The target is a DUF2795 domain-containing protein, and the binder is a 71-residue minibinder whose two helices, helix 1 and helix 2, both contact it. Poses and effects on binding alike come from structure prediction, not from laboratory measurement.

Target sequence: MTESAIPGESIDLQIADVLSGVTYPLNKDALVDAAREAGASNEVLSMLDGLPEQDYADIESVTKLIGSNFGPGLGI
Starting binder sequence: GISLAEFRARIRADERFLISSVRRILREFEAKGGPRASGRDRRRFRQRIETHIQFFIERVEEYLRRLLAPQ

A model of the two together, with the target as the first chain:
């Protein structure tokens, strides 16, 4: 495995890998950049790109928003 | 497999998501100066648009495979 999640790996695992590999605090653009450098799938990149424009202080601040607001099939 | 009705419904939902994403990205790009933005900002704008387009294409290809799958 090179530097990224295998394409068949679940979206949740790819997201967890990206979010645990960054240094907080950071804004959305930095988070998306880190995910791109890690080789995240276009689905993950598109999802993270849709996050609110704000600084994220920790992993929980990001995951809270992912669970409530993103795309068909993400709940609510 | 999926039905043609399901195929159509998933395409429509993904189209709405793509269009809303592109509109949001365009607004942000215009706020940074649009064509007059920095080279970095113009490159980021392109990358963001391309990512959403590629995701949409990947989903359409998957739906197509499911629609046309043998059995």
């Amino acid at each position: 495995m090179t530097e990224s999640a295998i394409p068949g790996e679940s979206i949740d695992l790819q997201i967890a890998d990206v979010l645990s590999g960054v240094t907080y605090p950071l804004n959305k653009d930095a988070l998306v950049d880190a995910a791109r450098e890690a080789g995240a799938s276009n689905e993950v990149l598109s999802m993270l790109d849709g996050l609110p424009e704000q600084d994220y202080a920790d992993i929980e601040s990001v995951t809270k928003l992912i669970g409530s607001n993103f795309g068909p099939g993400l709940g609510i | 497999g999926i039905s043609l009705a399901e195929f159509r419904a998933r395409i429509r939902a993904d189209e709405r998501f793509l269009i809303s994403s592109v509109r949001r990205i365009l607004r942000e790009f215009e706020a940074k100066g649009g064509p007059r933005a920095s080279g970095r900002d113009r490159r980021r704008f392109r990358q963001r648009i391309e990512t959403h387009i590629q995701f949409f294409i990947e989903r359409v290809e998957e739906y197509l495979r499911r629609l046309l799958a043998p059995q």

The target site is mostly helical and rich in acid: D29, D33, E43, D49 and E53 lie among the polar N42 and S46 and the basic K28 and R36. On the binder's helix 1, R24 forms a salt bridge with the target's D49, while E28 sits near the target's E53, acid facing acid. Helix 2 supplies most of the rest. Its R44 pairs with D33 and R48 with D49; T51, H52, F55 and E58 cover N42, E43, L45 and S46.

Each trial changes the working design, which is replaced only when a variant is predicted to be better.

Trial 1: E28R/R48H/R40M

E28 on helix 1 lies close to the target's E53, an unfavorable pairing of like charges. On helix 2, R48 forms a salt bridge with D49 despite having K28 nearby, and R40 only grazes D33. With all three replacements, the modelled interface deteriorates severely, and the working design stays. The model finds no reliable pose, so the new contacts are unknown. One plausible contributor is R48H, since histidine is mostly uncharged at neutral pH and would hold an acid less firmly. The three effects cannot be separated.

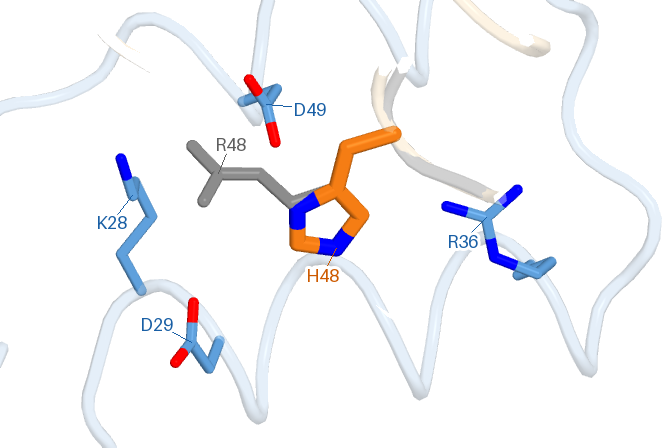
R48H, with the old side chain in gray, the new one in orange and the target's K28, D29, R36 and D49 in blue. Only one of the repeated predictions is pictured each time, with dashes for its possible hydrogen bonds; only those that persist from model to model count as bonds in the text.

Trial 2: E28N

Here E28, the helix 1 residue facing the target's E53, is replaced alone. The modelled interface improves, and the N28 variant becomes the working design. N28 now hydrogen-bonds to E53, probably because a neutral, polar side chain removes the clash of charges and can still pair with the acid. The pose also shifts: F17 reaches the target's G71 and P72, and K32 gains a salt bridge with D29.

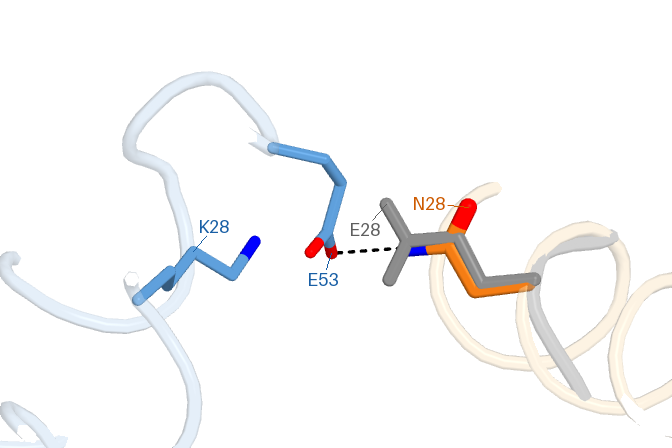
E28N beside the target's K28 and E53, with the old binder laid onto the new pose.

Trial 3: A13T/K32S/H52A

A13, on helix 1, has no steady contact with the target. K32, near the end of the same helix, holds D29 through a salt bridge. H52, on helix 2, packs against S46 and hydrogen-bonds to D49. Together the replacements are predicted to be strongly deleterious, and the working design is kept. No trustworthy pose emerges. Serine cannot replace lysine's charge, nor alanine histidine's hydrogen bond, so either loss may matter; the trial does not say which dominates.

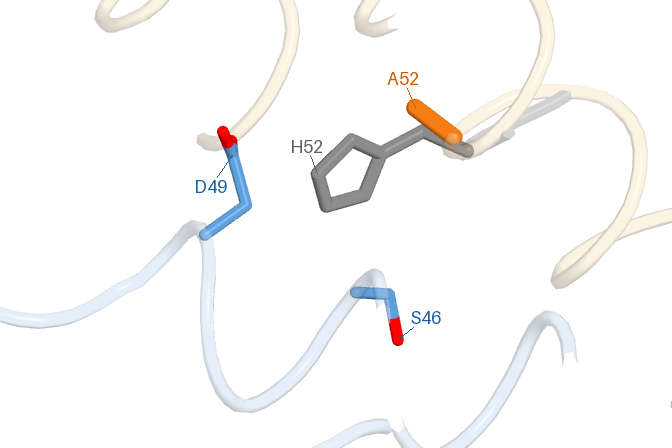
H52A beside the target's S46 and D49, with the variant laid onto the earlier pose.

Trial 4: E6T/R44Y/H52A

E6 on helix 1 has no steady target contact. R44 on helix 2 forms salt bridges with the target's D29 and D33, and H52 again contacts S46 and D49. Predicted affinity falls sharply with this combination, which is not carried forward. The interface cannot be placed with confidence. Tyrosine brings an aromatic ring but no positive charge for the two aspartates, a likely handicap, though H52A may share the blame.

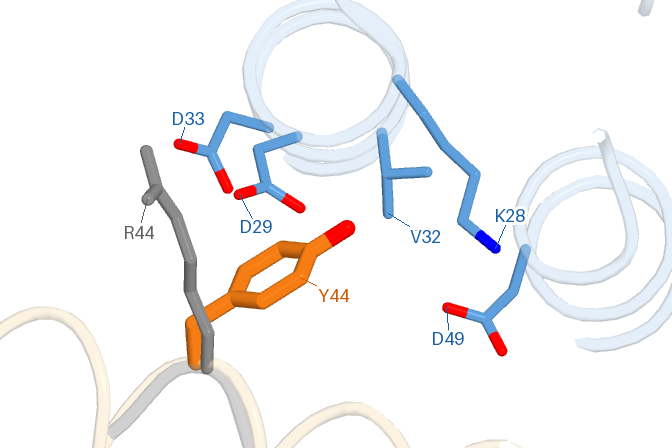
R44Y near the target's K28, D29, V32, D33 and D49, with the variant laid onto the earlier pose.

Trial 5: D14E/R48K

D14, on helix 1, makes only marginal contact with the target's P72. R48, on helix 2, packs against D29 and D49 and forms salt bridges with both. Although both replacements preserve charge, the pair is predicted to weaken binding greatly, and the working design stands. Again the model offers no dependable pose. Lysine keeps the positive charge but lacks arginine's broad, flat end group, which may suit two acids better. D14E has not been tested separately.

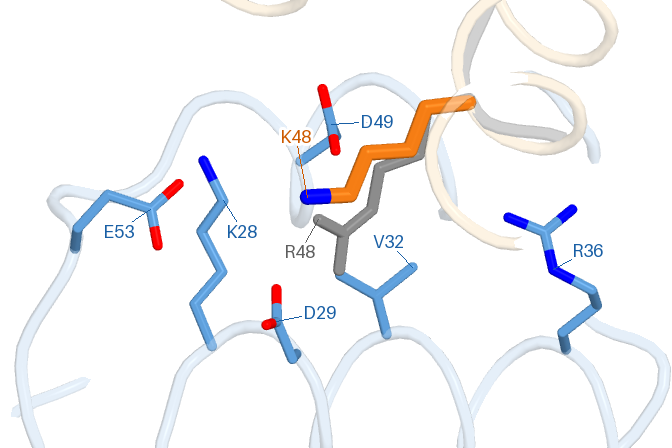
R48K near the target's K28, D29, V32, R36, D49 and E53, with the variant laid onto the earlier pose.

Trial 6: D14Q/I25N

Both positions are on helix 1 and at the margin of the interface: D14 lightly touches the target's P72, and I25 lightly touches D49. The double replacement is predicted to strengthen binding and becomes the working design. N25 now hydrogen-bonds to D49, a better match for an acid than isoleucine's greasy side chain, while Q14 has only a faint contact with L74. The pose shifts too, moving F17 from G71 and P72 onto S46. The gain cannot be divided between the two replacements.

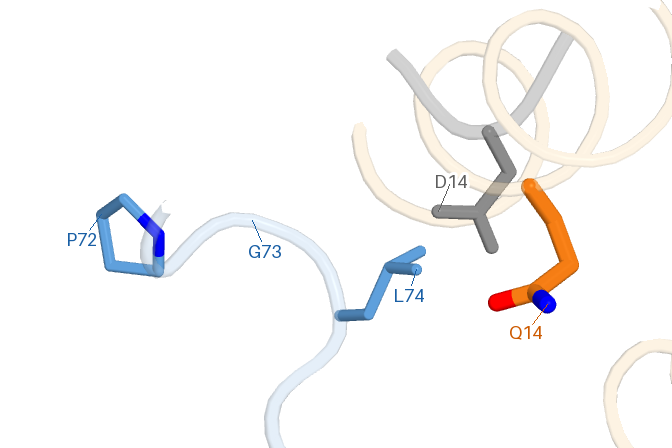
D14Q near the target's P72, G73 and L74.

Trial 7: F17S/R24G/Q54Y

F17 on helix 1 packs against the target's S46. R24, one helical stretch further on, forms a salt bridge with D49 and a hydrogen bond to that residue's backbone. Q54 on helix 2 makes slight contact with N42. Predicted affinity is far lower with all three changed, so none is retained. The pose is too uncertain to read. Glycine has no side chain with which to replace R24's contacts, and serine is much smaller than phenylalanine; the trial leaves their shares unresolved.

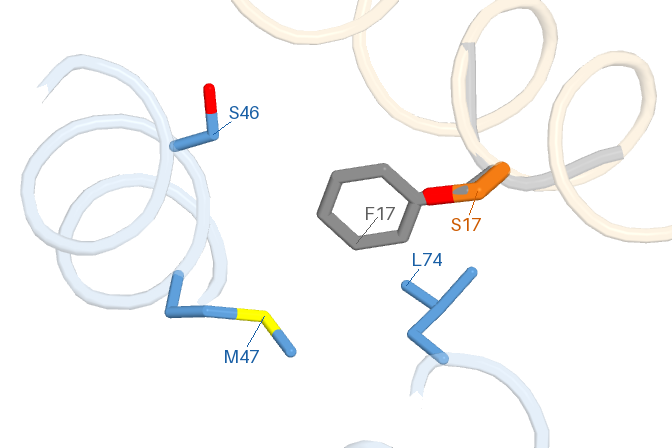
F17S near the target's S46, M47 and L74, with the variant laid onto the earlier pose.

Trial 8: R48D/F55H/R59N

All three residues are on helix 2. R48 forms salt bridges with the target's D29 and D49 and packs on V32; F55 packs against N42, E43 and S46; R59 pairs with E43 and hydrogen-bonds to the backbone of L74. The combination is predicted to be highly deleterious, and the working design remains. No credible pose is available. R48D would put a negative charge among acids, so repulsion is a likely cause, but not necessarily the only one.

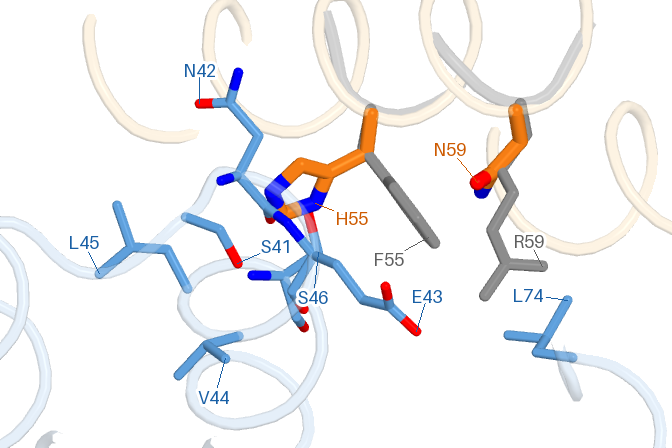
F55H and R59N near the target's S41, N42, E43, V44, L45, S46 and L74, with the variant laid onto the earlier pose.

Trial 9: S21N/E30L/R44K

S21 and E30, on helix 1, have no steady target contact. R44, on helix 2, packs on D29 and forms salt bridges with D29 and D33. With these replacements, predicted affinity rises, and the variant becomes the working design. K44 keeps both salt bridges, as its positive charge allows; N21 lightly touches S46, D49 and G50; L30 still contacts nothing. Elsewhere F17 gains packing on F70 and R24 a salt bridge with E53, while K32 loses its bridge to D29. Which replacement helps remains open.

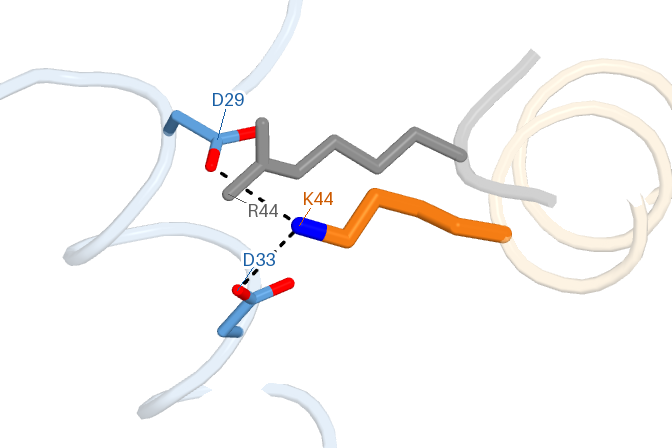
R44K beside the target's D29 and D33.

Trial 10: R59V

R59, toward the end of helix 2, forms a salt bridge with the target's E43. Replacing it is predicted to be neutral, and the working design is unchanged. V59 gives up the charge pairing but packs on L74, so a greasy contact may compensate for the lost polar one.

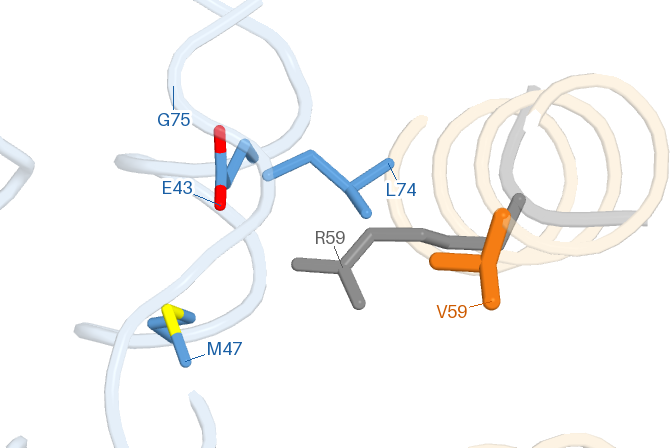
R59V near the target's E43, M47, L74 and G75.

Trial 11: Q54L

Q54 on helix 2 brushes the target's N42. Its replacement leaves predicted affinity essentially level, and the working design stays. L54 packs more fully on N42, but R59 loses its salt bridge with E43. These changes may offset each other.

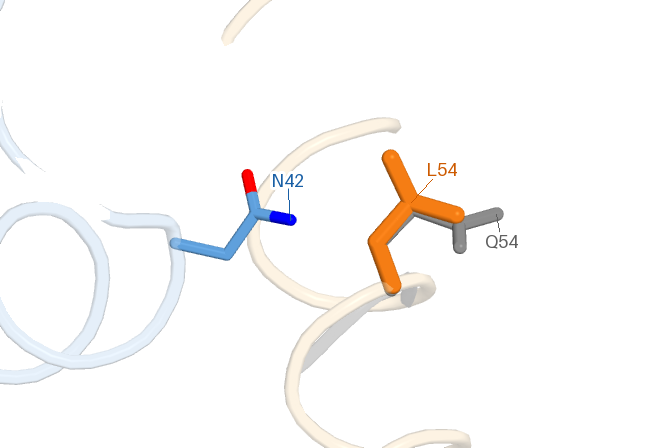
Q54L beside the target's N42.

Trial 12: R40F

R40, near the start of helix 2, has only a slight contact with the target's D33. This single replacement makes the modelled interface deteriorate drastically, so it is rejected. F40 touches nothing steadily. R24 loses its salt bridge with E53, and R48 ends up near the target's like-charged R36, yet R24 also packs on G50 and Q47 gains a hydrogen bond to R36. These contacts do not fully explain so large a drop.

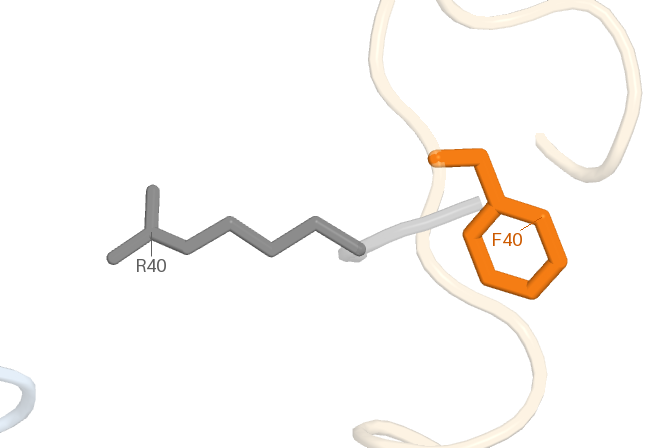
R40F, with the old binder laid onto the new pose and no target residue close enough to be drawn.

Trial 13: E62V

E62, late in helix 2, has no steady target contact. Predicted binding barely moves when it is replaced, and the working design carries on. V62 makes no steady contact either. Q14 gains a hydrogen bond to the backbone of L74 while R59 loses its bridge to E43, an exchange that fits the flat result.

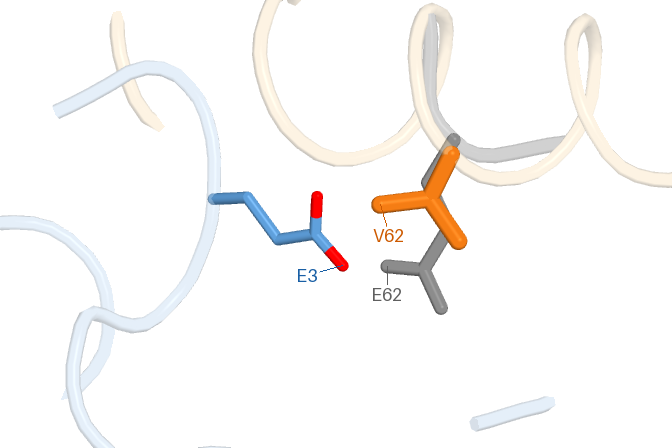
E62V near the target's E3.

Trial 14: A13R/Y63F

A13 on helix 1 has no steady contact, and Y63 on helix 2 merely grazes the target's G75. The pair is predicted to be neutral, leaving the working design in place. Neither R13 nor F63 makes a steady contact, consistent with positions at the fringe.

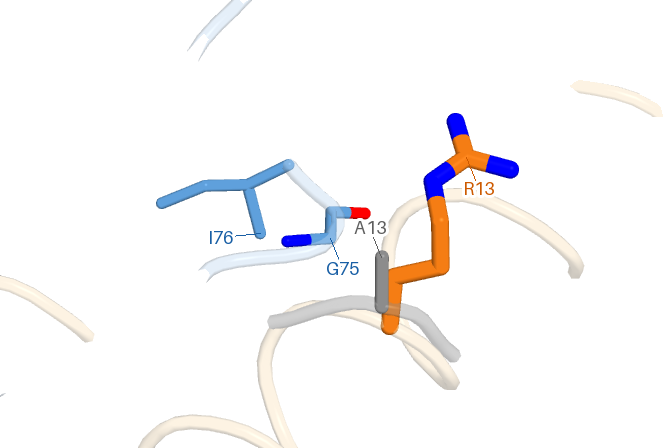
A13R near the target's G75 and I76.

Trial 15: K44E

K44 on helix 2 holds the target's D29 and D33 through salt bridges. Reversing its charge is predicted to weaken binding, and the working design is retained. E44 sits near D33, acid against acid, and its new salt bridge with the target's R36 apparently does not compensate. R48 also loses its bridge to D33, and T51 its hydrogen bond to R36.

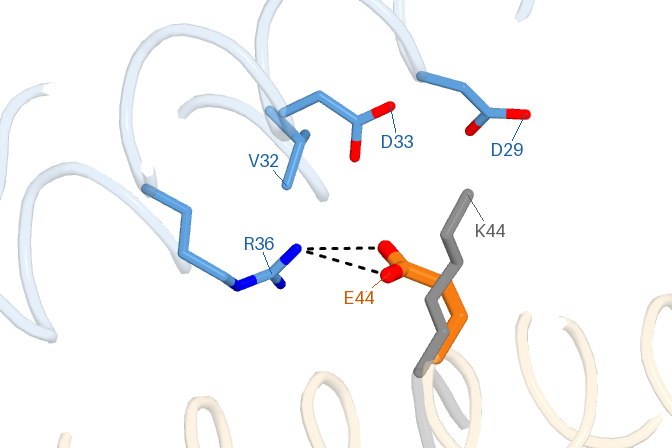
K44E near the target's D29, V32, D33 and R36.

Trial 16: R24K/N28S

On helix 1, R24 forms salt bridges with the target's D49 and E53 and a hydrogen bond to D49's backbone, while N28 hydrogen-bonds to E53. Predicted affinity is lower with both replaced, and the working design holds. K24 keeps only a hydrogen bond to the backbone of G50, and S28 has no steady contact. Serine's shorter side chain may fall short of E53, but the two effects remain entangled.

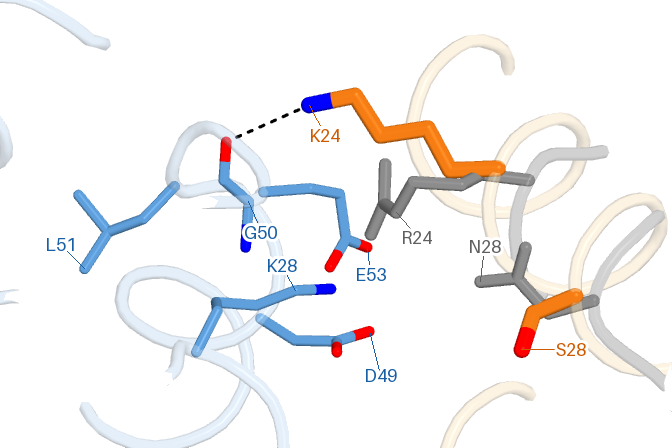
R24K and N28S near the target's K28, D49, G50, L51 and E53.

What this target wants

The overall best is the working design set in trial 9, carrying D14Q, S21N, I25N, E28N, E30L and R44K. It is predicted to bind far better than the start.

Final binder sequence: GISLAEFRARIRAQERFLISNVRRNLRNFLAKGGPRASGRDRRKFRQRIETHIQFFIERVEEYLRRLLAPQ

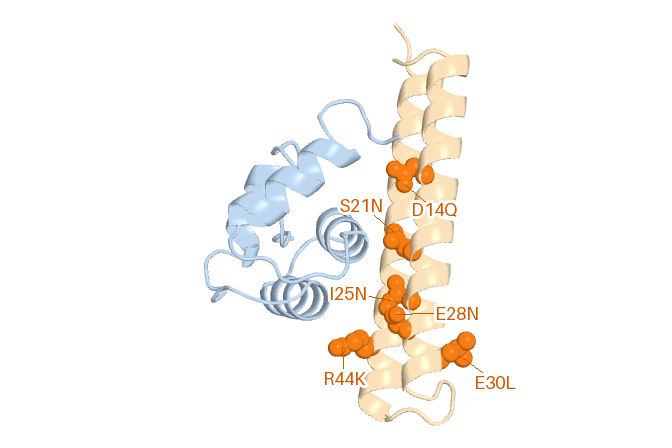
The whole final complex, with the target in pale blue, the binder in pale orange and the side chains that differ from the start as orange spheres.

The predictions favor positive charge facing the target's acids. Position 44 needs a basic side chain for D29 and D33: lysine serves, and glutamate alone costs predicted affinity. Arginine is the best-supported choice at 48 and 24, although their replacements were always tested in company. At 28, neutral asparagine suits E53 better than glutamate does; at 25, asparagine's contact with D49 looks useful, but its benefit is not isolated.

F17 and F55 supply aromatic packing around S46, and H52 adds polar contacts there. Keeping all three is prudent, though none was tested alone. Positions 54, 59 and 62 tolerate the single greasy replacements tried, so R59's salt bridge with E43 seems dispensable. Avoid acids facing D29, D33, D49 or E53, and avoid phenylalanine at position 40, even though the contacts do not fully explain its cost.